User: The target is a bacterial ribosomal protein eL8/eL30/eS12/Gadd45 domain-containing protein.

Target sequence: MSLNQKIINLLTICTRAGKTVIGFDAVCAELKLKKVFCVLLASDISPKTKKEIDFYCEKAGVNALMTPIEKEEYGKYLGKQAAVIAVCDKGFADKFRSIVSQEEILK

Starting nanobody, numbered sequentially: QVQLQESGGGLVQAGGSLRLSCKASGIIFSRYFMTWYRQAPGKERELVALITDGGVGNTVDSVKGRFTISRDNVQNTVYLEMNNLKPEDTAVYYCNADDVRSGIEYWGQGTQVTVSS

Advisor: Every structure and binding outcome here is a computed prediction, not a measurement.

User: The first step swaps T52S, V56I and R101T. The binder's T52 rests on target G91 and F92, V56 meets target K19, D89 and F92, and R101 lies near target K90. What happens?

Advisor: Predicted affinity is lower. The variant has no reliable pose, so contacts cannot explain the loss, and the starting design remains the parent sequence.

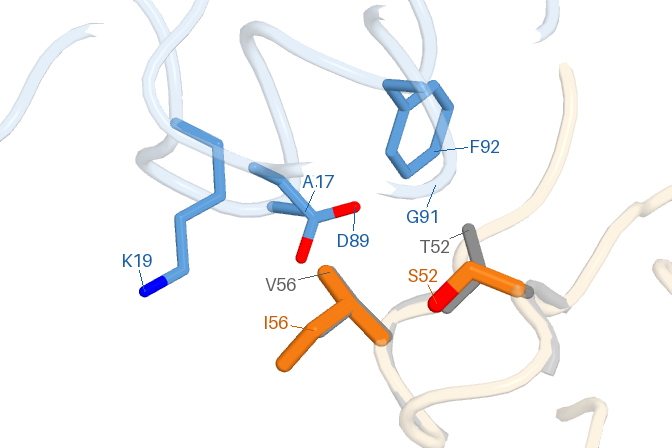
V56I and T52S near target K19, D89 and F92, with old side chains gray, new ones orange and target residues blue. Here and below, any dashes link polar atoms that lie close in one sampled model; a bond that most other predictions lack is treated as absent in the text.

User: What about N58I, T59F and D98Q? The binder's N58 and the backbone of T59 hydrogen-bond to target R16, while D98 forms a salt bridge with target K95.

Advisor: Predicted affinity decreases sharply, and the binder's placement is uncertain. Losing polar partners for both basic residues may contribute.

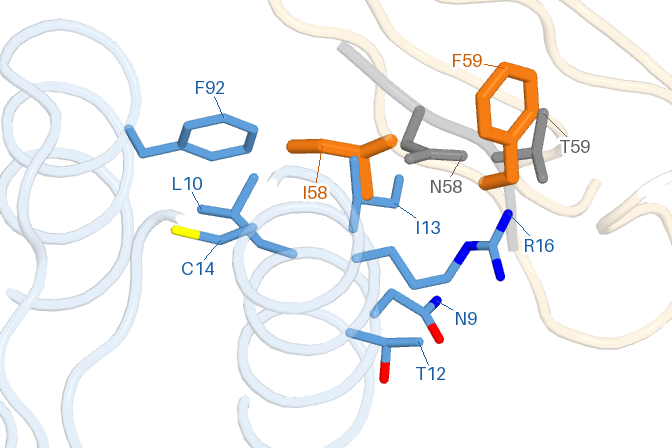
N58I and T59F, overlaid on the parent pose near target I13 and R16.

User: And D99P, R101T and G103L? In the binder's CDR3, D99 and G103 have no steady contact, and R101 sits near the like charge of target K90.

Advisor: Predicted affinity is much higher, and this becomes the parent sequence. P99 and T101 make backbone hydrogen bonds to target K95 and S98 respectively, while L103 lies against target I99 and Q102. Binder F33 gains target L10 and F92, though V56 loses D89 and F92. Proline may stiffen the loop, threonine remove repulsion and leucine bury nonpolar surface, but this step cannot separate them.

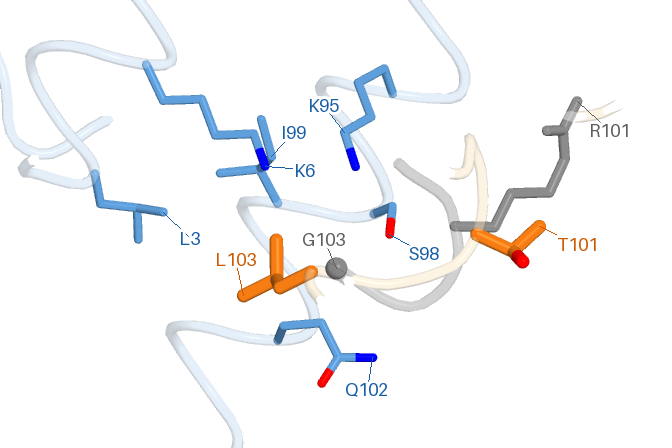
G103L and R101T near target S98, I99 and Q102, with the old binder overlaid on the new pose.

User: Next come T59V, T101R and E105Y. The binder's T59 and T101 bond through their backbones to target R16 and S98, and E105 pairs with target K6.

Advisor: They bring a large drop in predicted affinity, with no dependable pose. Restoring a positive charge while removing an acid plausibly suits this lysine-rich surface poorly.

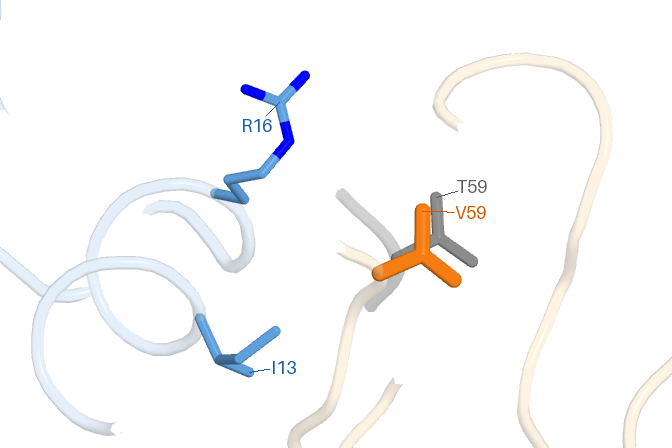
T59V near target I13 and R16.

User: What does T52S do alone? The binder's T52 now touches target F92.

Advisor: Predicted affinity increases, and the swap joins the parent sequence. S52 still touches F92, binder V56 regains target D89 and F92, and L50 reaches target L10. Shedding a methyl group probably lets CDR2 settle closer.

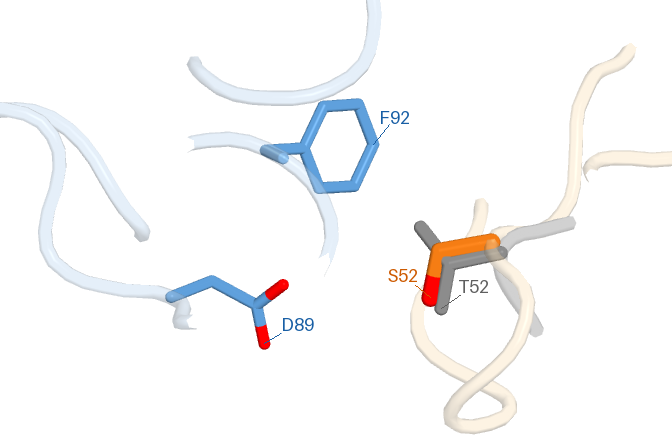
T52S beside target D89 and F92.

User: How about F33Y, S52H and L103G? The binder's F33 contacts target L10, G91, F92 and K95, S52 meets F92, and L103 covers target L3, I99 and Q102.

Advisor: Predicted affinity is far lower, and no pose is trustworthy. The larger residues may crowd target F92, while glycine gives up leucine's nonpolar contact.

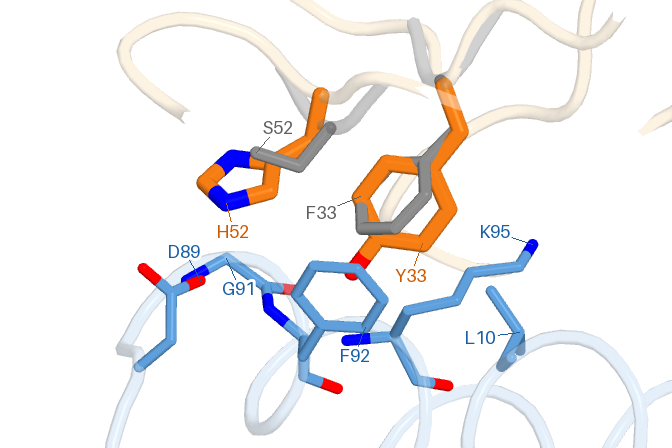
F33Y and S52H, overlaid on the parent pose near target L10 and F92.

User: Then G57A, L103F and E105D? The binder's G57 grazes target I13 and A17, L103 sits against L3, I99 and Q102, and E105 pairs with K6.

Advisor: Here predicted affinity decreases steeply. A57 remains a glancing contact, F103 leaves target L3 and I99 while touching Q102 and I105, and D105 hardly reaches K6. Binder N58 also loses a hydrogen bond to target R16. Aspartate may be too short for the salt bridge, and the ring too bulky for leucine's place.

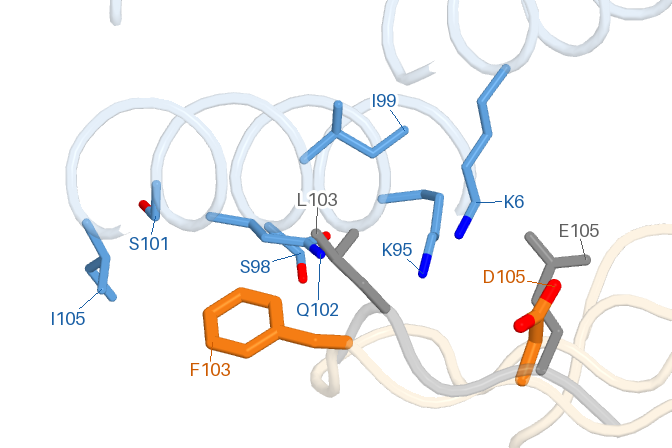
L103F and E105D near target K6, I99, Q102 and I105.

User: What of V56I alone, where the binder's valine touches target K19, D89 and F92?

Advisor: Predicted affinity is essentially unchanged, and the parent sequence keeps valine. Isoleucine meets the same residues, so its extra carbon seems to add little.

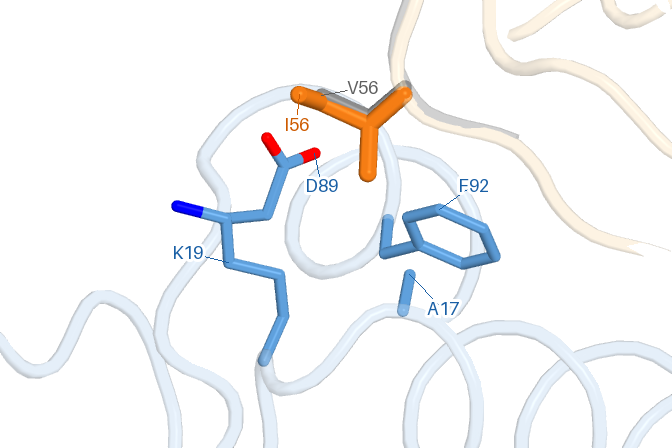
V56I beside target K19, D89 and F92.

User: And T59Y, D98V and S102R? The binder's T59 backbone bonds to target R16, D98 pairs with K6 and K95, and the S102 backbone bonds to K95 and S98.

Advisor: The result is much lower predicted affinity and an unresolved pose. Removing an acid and adding arginine near target lysines is a likely electrostatic cost.

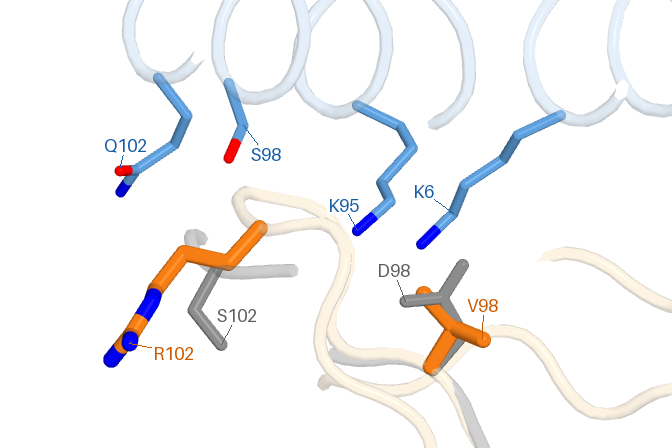
D98V and S102R, overlaid on the parent pose near target K6, K95 and S98.

User: Now L50Y, N58F and L103F. The binder's L50 lies on target L10, I13 and F92, N58 bonds to R16, and L103 meets L3, I99 and Q102.

Advisor: Predicted affinity decreases greatly, leaving no credible pose. The aromatic rings may not fit where smaller side chains sat, though none is tested alone.

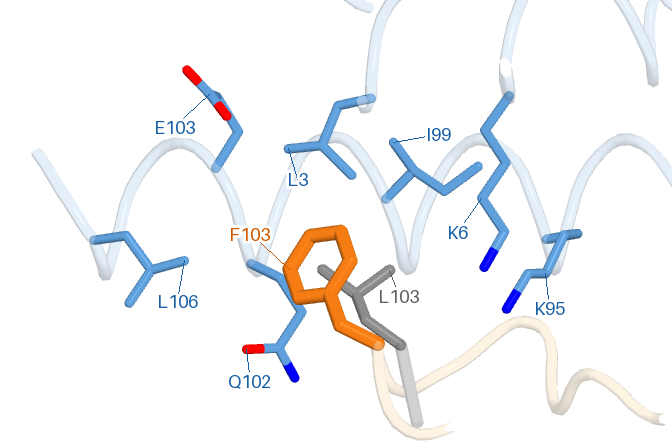
L103F, overlaid on the parent pose near target L3, I99 and Q102.

User: What about N58G? The binder's asparagine rests against target R16 and hydrogen-bonds to it, including its backbone.

Advisor: Predicted affinity stays about level, so the parent sequence stands. G58 only brushes target I13. The asparagine's bonds appear dispensable, perhaps because water competes for them.

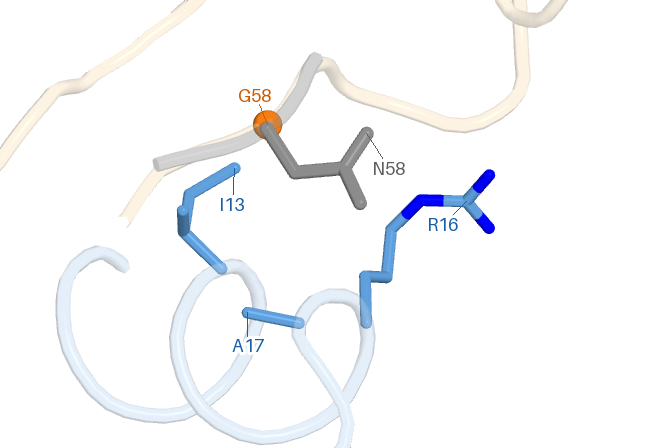
N58G near target I13, R16 and A17.

User: How do F33L, L50Y and V56E fare? The binder's F33, L50 and V56 all touch target F92, with F33 and L50 also on L10, and V56 on K19 and D89.

Advisor: Predicted affinity is considerably lower, without a settled pose. Reshaping the nonpolar cluster may spoil its fit, and glutamate could repel target D89.

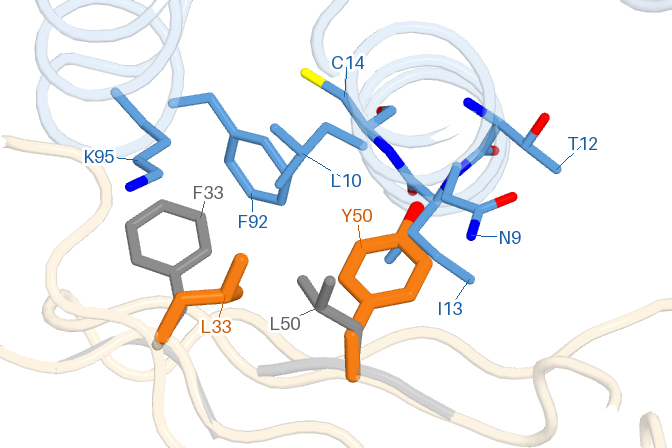
L50Y and F33L, overlaid on the parent pose near target L10, I13 and F92.

User: And F33L with L50R and L103Y? The binder's F33 and L50 share target L10 and F92, while L103 contacts L3, I99 and Q102.

Advisor: A large decrease in predicted affinity follows, and the pose is undetermined. One possible cost is placing arginine's charge against a hydrophobic patch.

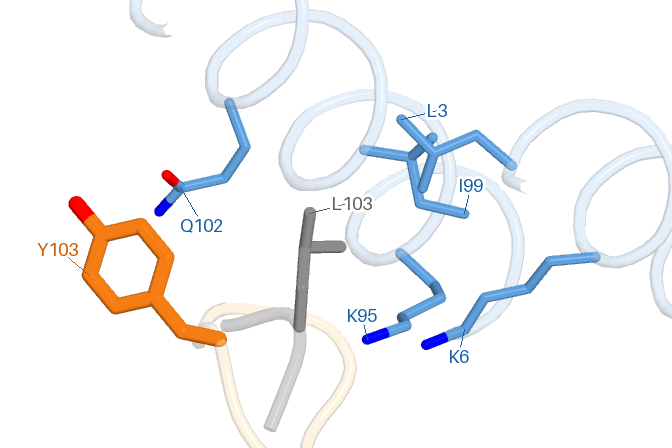
L103Y, overlaid on the parent pose near target L3, I99 and Q102.

User: What does P99T do? The binder's proline makes a backbone hydrogen bond to target K95.

Advisor: Predicted affinity is far lower. T99 keeps that bond, but binder D98 loses target K6, S102 loses its bond to K95, and L103 leaves I99. This suggests that proline's ring holds CDR3 in a shape that positions its neighbors.

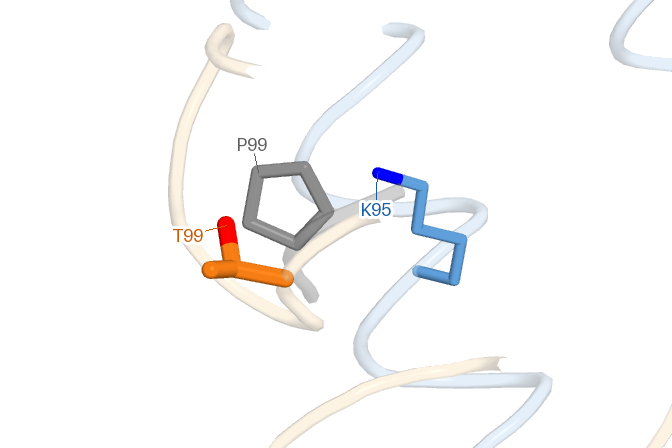
P99T beside target K95.

User: Next are N58E, V100Y and S102Y. The binder's N58 bonds to target R16, V100 touches D94, and the backbones of V100 and S102 bond to S98, with S102 also bonding to K95.

Advisor: Predicted affinity decreases. E58 forms a salt bridge with target R16, and Y100 reaches K6, L10, K95 and I99, with backbone bonds to S98 and Q102. However, Y102 only skims target Q102, binder D98 loses K95, and V56 loses K19 and D89. The new contacts apparently fail to repay those displaced.

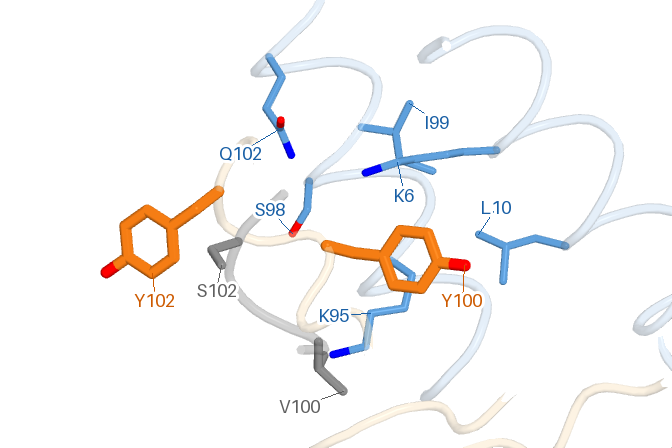
V100Y and S102Y near target K95, S98 and Q102, with the old binder overlaid on the new pose.

User: What about F33T, V56K and S102L? The binder's F33 lies on target L10, G91, F92 and K95, V56 meets K19, D89 and F92, and the S102 backbone bonds to K95 and S98.

Advisor: Predicted affinity is much lower, with no convincing pose. Threonine probably cannot fill the ring's space, and lysine may repel target K19.

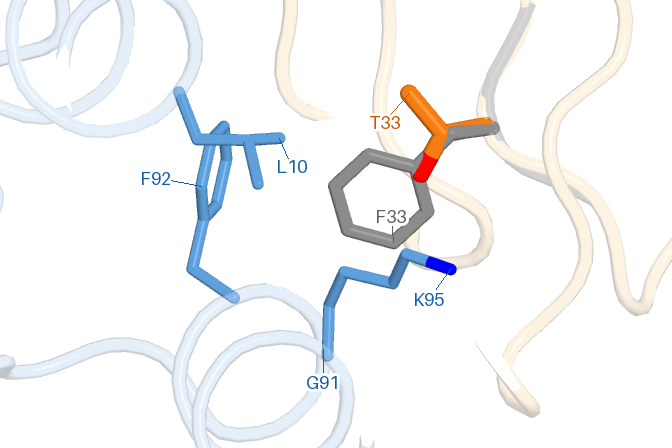
F33T, overlaid on the parent pose near target L10, G91, F92 and K95.

User: Which design comes out best, and what does this target want?

Advisor: The best carries T52S, D99P, R101T and G103L, with a confidently modelled interface and much higher predicted affinity than the start.

Final sequence: QVQLQESGGGLVQAGGSLRLSCKASGIIFSRYFMTWYRQAPGKERELVALISDGGVGNTVDSVKGRFTISRDNVQNTVYLEMNNLKPEDTAVYYCNADPVTSLIEYWGQGTQVTVSS

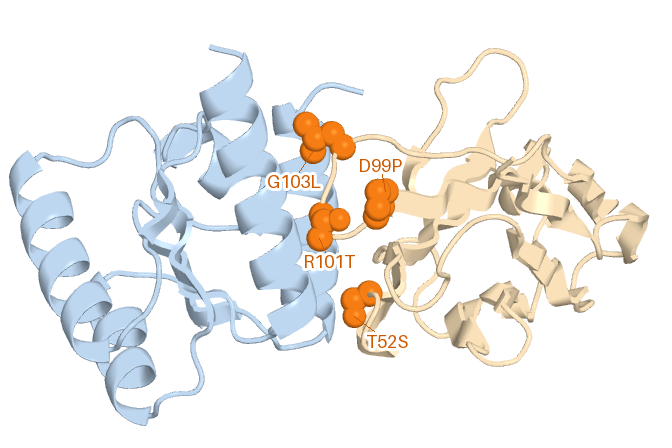
The whole final complex, with the target pale blue, the binder pale orange and the changed side chains as orange spheres.

The predictions favor a close nonpolar fit over target L10, I13 and F92, supplied by binder F33 and L50, with a small serine at 52 and valine or isoleucine at 56. In CDR3 they favor proline at 99, backbone bonds from residues 99 to 102 to target K95 and S98, and leucine at 103 against target L3 and I99. The binder's acidic D98 and E105 complement target K6 and K95, while its side chain at 58 appears dispensable.

They disfavor replacing P99 with threonine. Aromatics at binder 50 or 103, added positive charge, and changes to F33 or those acids also accompany lower predicted affinity, but only in combined swaps, so their individual costs remain uncertain.